# A minibinder against the FAD assembly factor SdhE

A helical glutamate, flanked by a lysine and a methionine, lay at the center of the binding site on SdhE, the FAD assembly factor from Candidatus Pelagibacterales. Mutants of a 93-residue minibinder were compared in turn with the best design so far, called the working design. All structures and effects on binding were computed, not measured.

Target sequence: MTNKEILKKQIIYRATHRGTKEMDILLGNFVKKYIEKFNDNELQDLEKLLFIEDEIIYNWYFKKNLSNEISNTKVSIMLKNFML

Starting binder: HESFAQLMSQYIPKEKRAEMARRIEALGKQLEKGYSDEQGKAGVRELMRSYQAARKRDGELTFRPMRKLVRKAFPKAEDVQTAAAVIRLAALQ

Predicted structure:
Amino acid sequence: MTNKEILKKQIIYRATHRGTKEMDILLGNFVKKYIEKFNDNELQDLEKLLFIEDEIIYNWYFKKNLSNEISNTKVSIMLKNFML
Amino acid sequence: HESFAQLMSQYIPKEKRAEMARRIEALGKQLEKGYSDEQGKAGVRELMRSYQAARKRDGELTFRPMRKLVRKAFPKAEDVQTAAAVIRLAALQ
């Protein structure tokens, strides 16, 4: 198994093992839709995004709050615009 | 069409309204496999009415109140479908 395939499995696991079923489904569906389309830099950006706490992601995604902890990357912009 | 499109216009930017309305209507068709198309549409209308009333009464809702509204409107829906509906309601706030 390559380092890239190991990273993808870790990303899928982290996206689907959150604190609420709703966050599991939101983040899990985003990851499953796009993970095979991301290059290595985008996968690293996605990993960093998924280390952020659910409360911070929730406020940023649902309440449209700006967050100093969430960088404006292609990946984070795609998540912010993702409609389940 | 009487209420659903009007409810959606309260929450969604004009350019995104048709897409989100379509997703919410399709949600009714998918929430419970045993529901007819008309039952699904009726469930979505009741859900949106109760959601709007709850928003007016309580302001912004967390996941748990929204989950209760979905389960009341679609009591036979599976947990995954209920959670997906809650996410869509949260996105409307």

In the starting model, binder helix 4 set Phe63 against target Thr20, Glu22, Met23, Tyr58 and Phe62, and paired Arg67 with target Glu22. Binder helix 5 ran along target Lys21, Glu22, Ile25, Leu26, Phe62 and Leu84, while helix 2 reached target Met83. All mutations were made in the binder.

## Methionine 20 to isoleucine

Changing methionine 20 to isoleucine was strongly disfavored by the calculation. Met20, in helix 2, had no consistent target contact, yet the mutant could not be placed reliably. The branched side chain may have disturbed the binder's own packing.

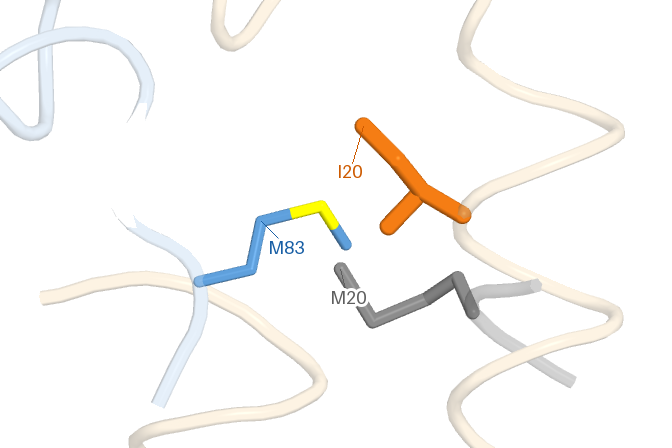
Methionine 20 to isoleucine overlaid on the earlier pose near target Met83, with the old side chain gray, the new one orange and target residues blue. Here and below, any dashes link polar atoms that lie close in one sampled model; the discussion ignores those that don't recur across predictions.

## Aspartate 79 to serine

The calculation strongly disfavored aspartate 79 to serine. Asp79, in helix 5, had rested against target Lys21 and formed a salt bridge with it. Short, neutral serine cannot pair charges, which probably explains why no dependable binding pose emerged.

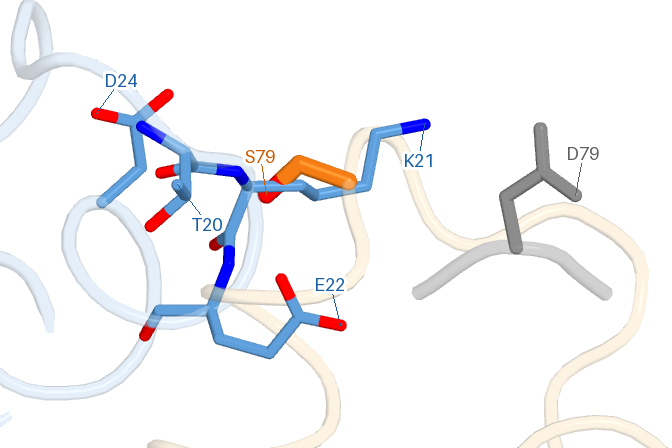
Aspartate 79 to serine overlaid on the earlier pose, with target Thr20, Lys21, Glu22 and Asp24.

## Glutamate 2 to glutamine and isoleucine 87 to threonine

Together, glutamate 2 to glutamine and isoleucine 87 to threonine were strongly favored, and both entered the working design. Loop position 2 had no stable target contact before or after. In helix 5, Ile87 had touched target Glu22, Ile25, Leu26, Phe62 and Leu84, whereas Thr87 kept only Phe62. Binder Arg23 and Arg71 also came near the like charges of target Lys64 and Lys21, respectively.

These contacts do not explain the gain. A smaller, polar residue may have sat more comfortably near target Glu22, but neither mutation was tested alone.

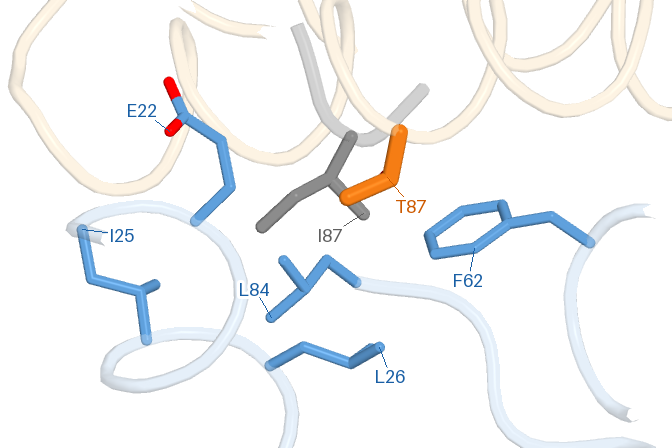
Isoleucine 87 to threonine, with target Glu22, Ile25, Leu26, Phe62 and Leu84.

## Methionine 66 to isoleucine

Methionine 66 to isoleucine was heavily disfavored. Neither side chain at this helix 4 position held a target contact, although binder Thr87 newly touched target Glu22. The cause was unclear and may have lain within the binder.

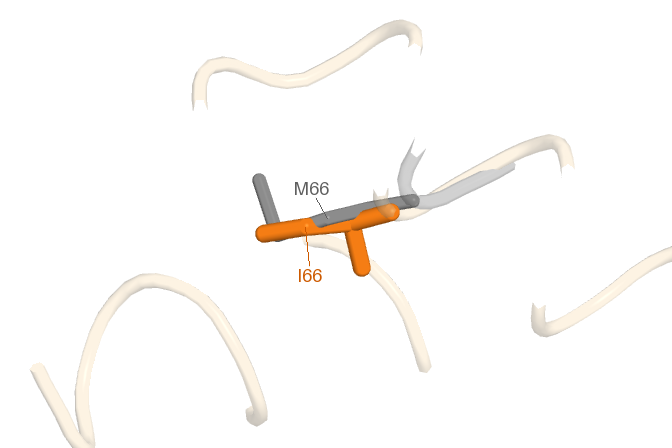
Methionine 66 to isoleucine, with no target residue near enough to draw.

## Alanine 83 to isoleucine

With alanine 83 to isoleucine, the calculation came out strongly against the mutant. Ala83, in helix 5, had lain against target Ile25, and the mutant's placement was uncertain. Isoleucine suits a hydrophobic neighbor chemically, but there was probably room for little more than a methyl group.

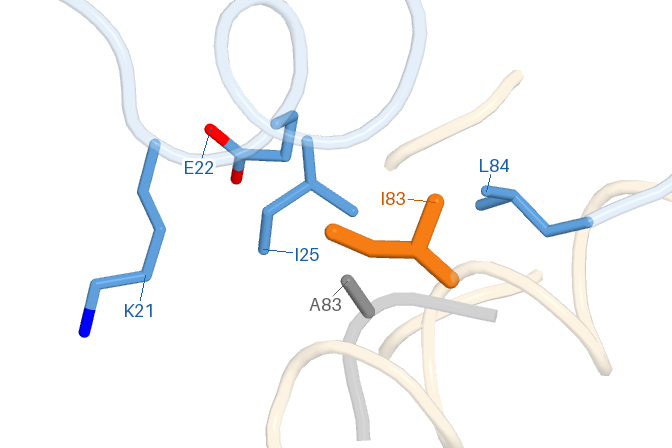
Alanine 83 to isoleucine, with target Lys21, Glu22, Ile25 and Leu84.

## Phenylalanine 63 to isoleucine and alanine 83 to valine

The pairing of phenylalanine 63 to isoleucine with alanine 83 to valine was strongly disfavored, and gave no reliable complex. Isoleucine probably could not cover the patch that the Phe63 ring occupied around target Met23, Tyr58 and Phe62. Valine also added bulk beside target Ile25, so either could have been responsible.

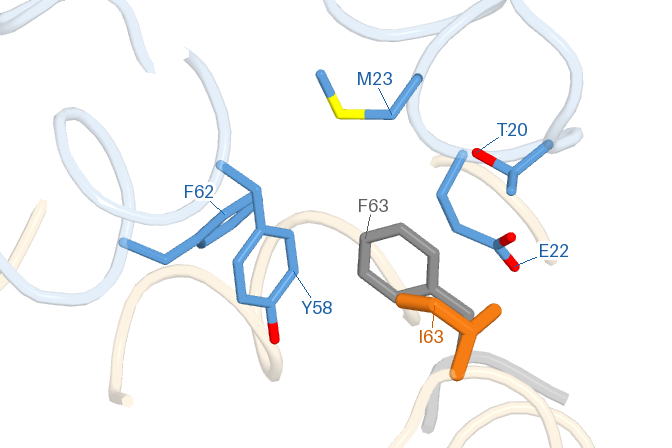
Phenylalanine 63 to isoleucine overlaid on the earlier pose, with target Thr20, Glu22, Met23, Tyr58 and Phe62.

## Valine 86 to tryptophan

Valine 86 to tryptophan was disfavored by a wide margin. Val86, in helix 5, had leaned on target Glu22, and the mutant found no convincing pose. The large indole ring likely crowded the glutamate.

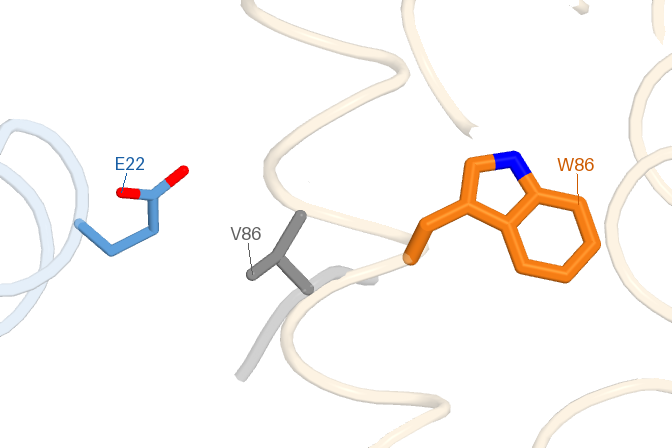
Valine 86 to tryptophan overlaid on the earlier pose, with target Glu22.

## Valine 80 to glutamine

The calculation also strongly disfavored valine 80 to glutamine. Val80, in helix 5, had only grazed target Ile25, yet the mutant's binding mode was unresolved. A longer, polar side chain may have fitted poorly at this hydrophobic edge.

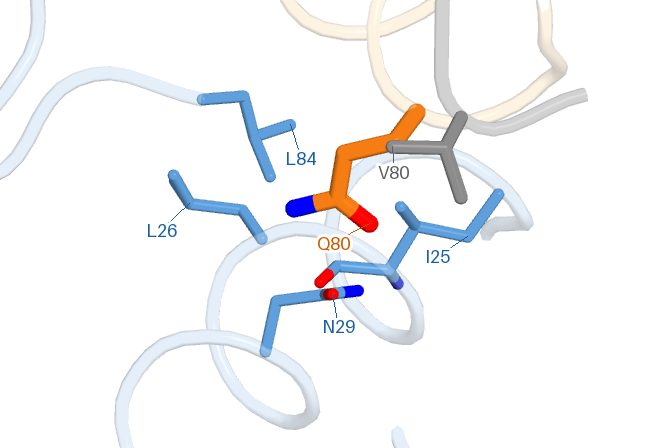
Valine 80 to glutamine overlaid on the earlier pose, with target Ile25, Leu26, Asn29 and Leu84.

## Alanine 26 to phenylalanine and alanine 83 to isoleucine

Combining alanine 26 to phenylalanine with alanine 83 to isoleucine was heavily disfavored. Ala26, in helix 2, had brushed target Met83, and Ala83 had met target Ile25. No trustworthy pose remained, but Ile83 had done the same alone, so little could be learned about Phe26.

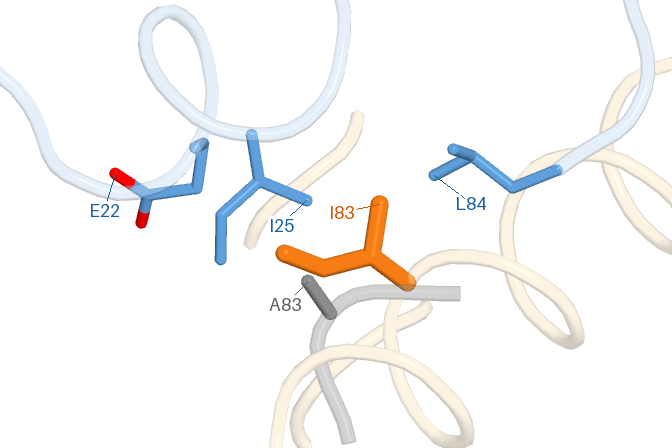
Alanine 83 to isoleucine, with target Glu22, Ile25 and Leu84.

## Phenylalanine 63 to tyrosine and alanine 83 to arginine

Phenylalanine 63 to tyrosine plus alanine 83 to arginine was strongly disfavored, leaving the binder without a clear placement. Tyrosine added a hydroxyl to the ring nestled against target Met23, Tyr58 and Phe62, while arginine brought length and charge beside target Ile25. Crowding at position 83 may have been enough on its own.

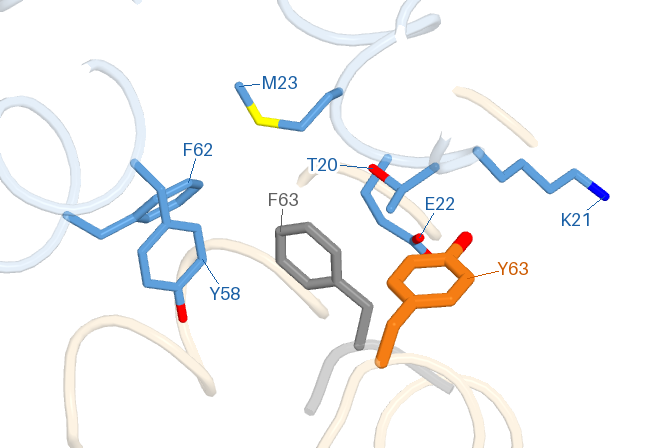
Phenylalanine 63 to tyrosine overlaid on the earlier pose, with target Thr20, Lys21, Glu22, Met23, Tyr58 and Phe62.

## Alanine 26 to leucine and valine 86 to histidine

The mutant carrying alanine 26 to leucine and valine 86 to histidine was sharply disfavored and could not be positioned with confidence. Both mutations enlarged side chains, next to target Met83 and Glu22 respectively. As with tryptophan, a ring at position 86 may have been too bulky, though Leu26 could have contributed.

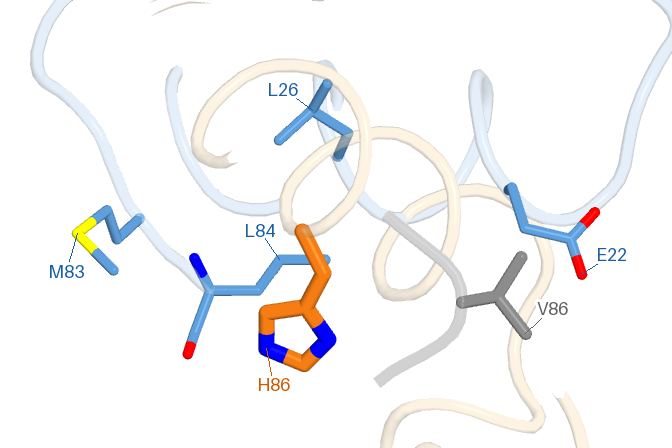
Valine 86 to histidine overlaid on the earlier pose, with target Glu22, Leu26, Met83 and Leu84.

## Alanine 85 to methionine

Alanine 85 to methionine was favored by the calculation and joined the working design. Neither residue at this helix 5 position made steady contact with the target. Elsewhere, binder Arg23 no longer sat near target Lys64 or against target Met83. The benefit was probably indirect, perhaps through relief of that charge repulsion.

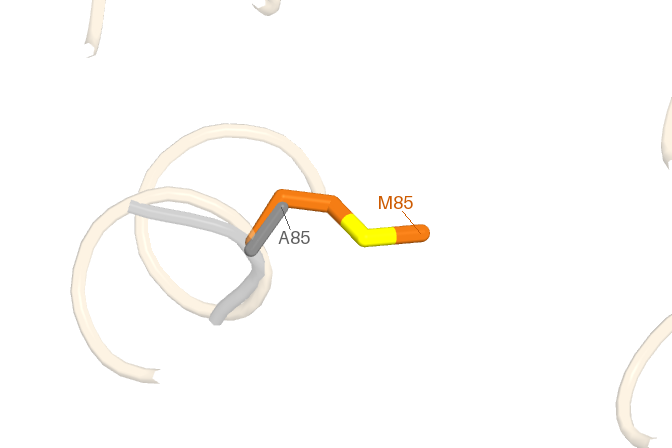
Alanine 85 to methionine, with no target residue near enough to draw.

## Glycine 28 to glutamine and arginine 88 to phenylalanine

The calculation strongly favored glycine 28 to glutamine with arginine 88 to phenylalanine, and both were carried forward. Position 28, in helix 2, remained free of stable target contacts. In helix 5, Arg88 had rested on target Met83, whereas Phe88 held no target contact.

The new contacts came from helix 2. Binder Arg22 settled on target Met83, and binder Arg23 lay against target Tyr61 and hydrogen-bonded to it. Replacing glycine may have steadied this helix, or removing Arg88 may have let it approach; the two effects were not separated.

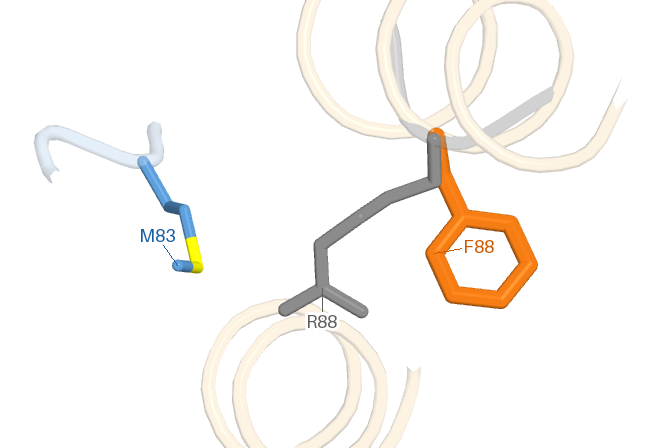
Arginine 88 to phenylalanine, with target Met83.

## Alanine 83 to histidine and alanine 90 to asparagine

Alanine 83 to histidine with alanine 90 to asparagine was strongly disfavored, and no credible pose was found. In helix 5, Ala83 had fitted against target Glu22 and Ile25, and Ala90 against target Phe62. Larger, polar residues probably suited these close contacts poorly, although the effect of Asn90 alone was unknown.

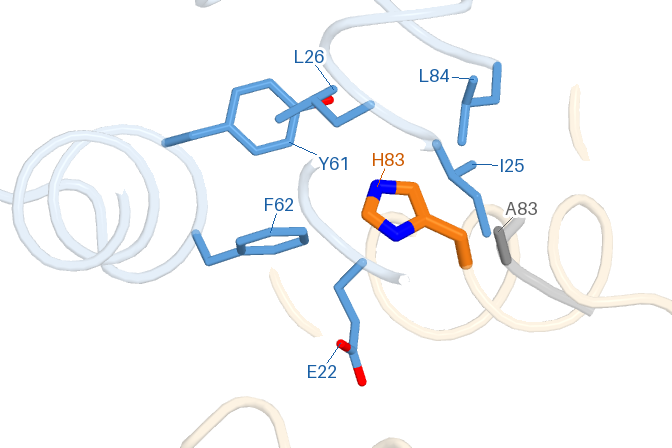
Alanine 83 to histidine, with target Glu22, Ile25, Leu26, Tyr61, Phe62 and Leu84.

## Arginine 67 to aspartate and valine 80 to isoleucine

Introducing arginine 67 to aspartate alongside valine 80 to isoleucine was heavily disfavored. Arg67 had formed a salt bridge with target Glu22, and Asp67 put a negative charge beside it instead. Ile80 skimmed target Ile25, Asn29 and Leu84 just as Val80 had, making the charge reversal the likelier cause.

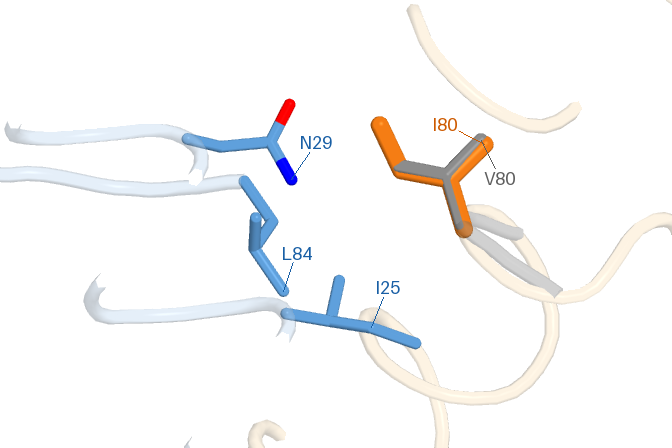
Valine 80 to isoleucine, with target Ile25, Asn29 and Leu84.

## Arginine 22 to tyrosine and alanine 84 to glutamine

The calculation strongly disfavored arginine 22 to tyrosine together with alanine 84 to glutamine. Tyr22 kept the contact with target Met83 but lacked arginine's hydrogen bond to the backbone of target Asn81. Gln84, in helix 5, still touched target Leu84. Binder Ala26 lost its contact with target Met83, and binder Gln30 its hydrogen bond to the target Leu84 backbone, suggesting that helix 2 had loosened.

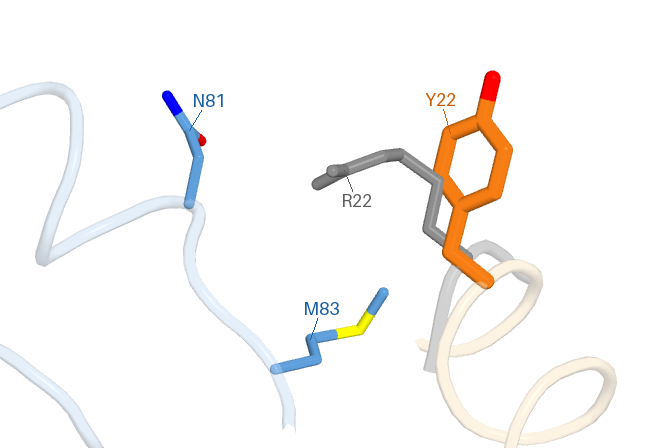
Arginine 22 to tyrosine, with target Asn81 and Met83.

## Arginine 22 to lysine and alanine 84 to valine

Arginine 22 to lysine with alanine 84 to valine was likewise strongly disfavored. The target Met83 and Leu84 contacts at these positions survived, but the same Arg22 hydrogen bond and the Ala26 and Gln30 contacts disappeared. Binder Arg71 moved away from target Lys21, evidently without compensating. Positive charge alone may not replace arginine's hydrogen-bonding group, or added bulk at position 84 may have displaced the target's tail.

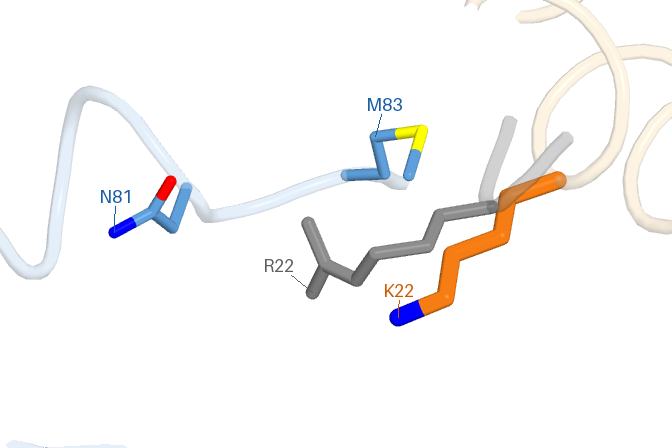
Arginine 22 to lysine, with target Asn81 and Met83.

## The resulting design

The best design carried Gln2, Gln28, Met85, Thr87 and Phe88. It was strongly favored over the start, with a confidently predicted interface, although only Thr87 among the new residues consistently touched the target.

Final sequence: HQSFAQLMSQYIPKEKRAEMARRIEALQKQLEKGYSDEQGKAGVRELMRSYQAARKRDGELTFRPMRKLVRKAFPKAEDVQTAAMVTFLAALQ

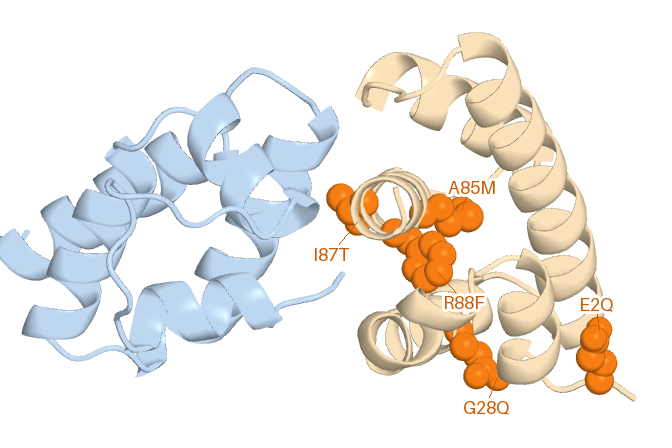
The whole final complex, with the target pale blue, the binder pale orange and side chains that differ from the start as orange spheres.

## What SdhE wants from a binder

The predictions favored complementary charges, with binder Asp79 facing target Lys21 and binder Arg67 facing target Glu22. Binder Glu60 and Glu19 also paired with target Lys63 and Lys64, though neither was varied. Binder Phe63 covered the patch around target Met23, Tyr58 and Phe62, but was never mutated alone.

Along binder helix 5, the models favored compact side chains: alanine at 83, valine at 80 and 86 and, less certainly, alanine at 84 and 90 and threonine at 87. On binder helix 2, the best model used Arg22 and Gln30 to hydrogen-bond to the backbone of the target's tail, Ala26 to meet target Met83, and Arg23 to engage target Tyr61.

The calculations argued against bulk at binder positions 83 and 86, losing the charge at 79, and negative charge at 67. They also disfavored isoleucine in place of binder Met20 or Met66, showing that residues without target contacts could still matter to predicted binding.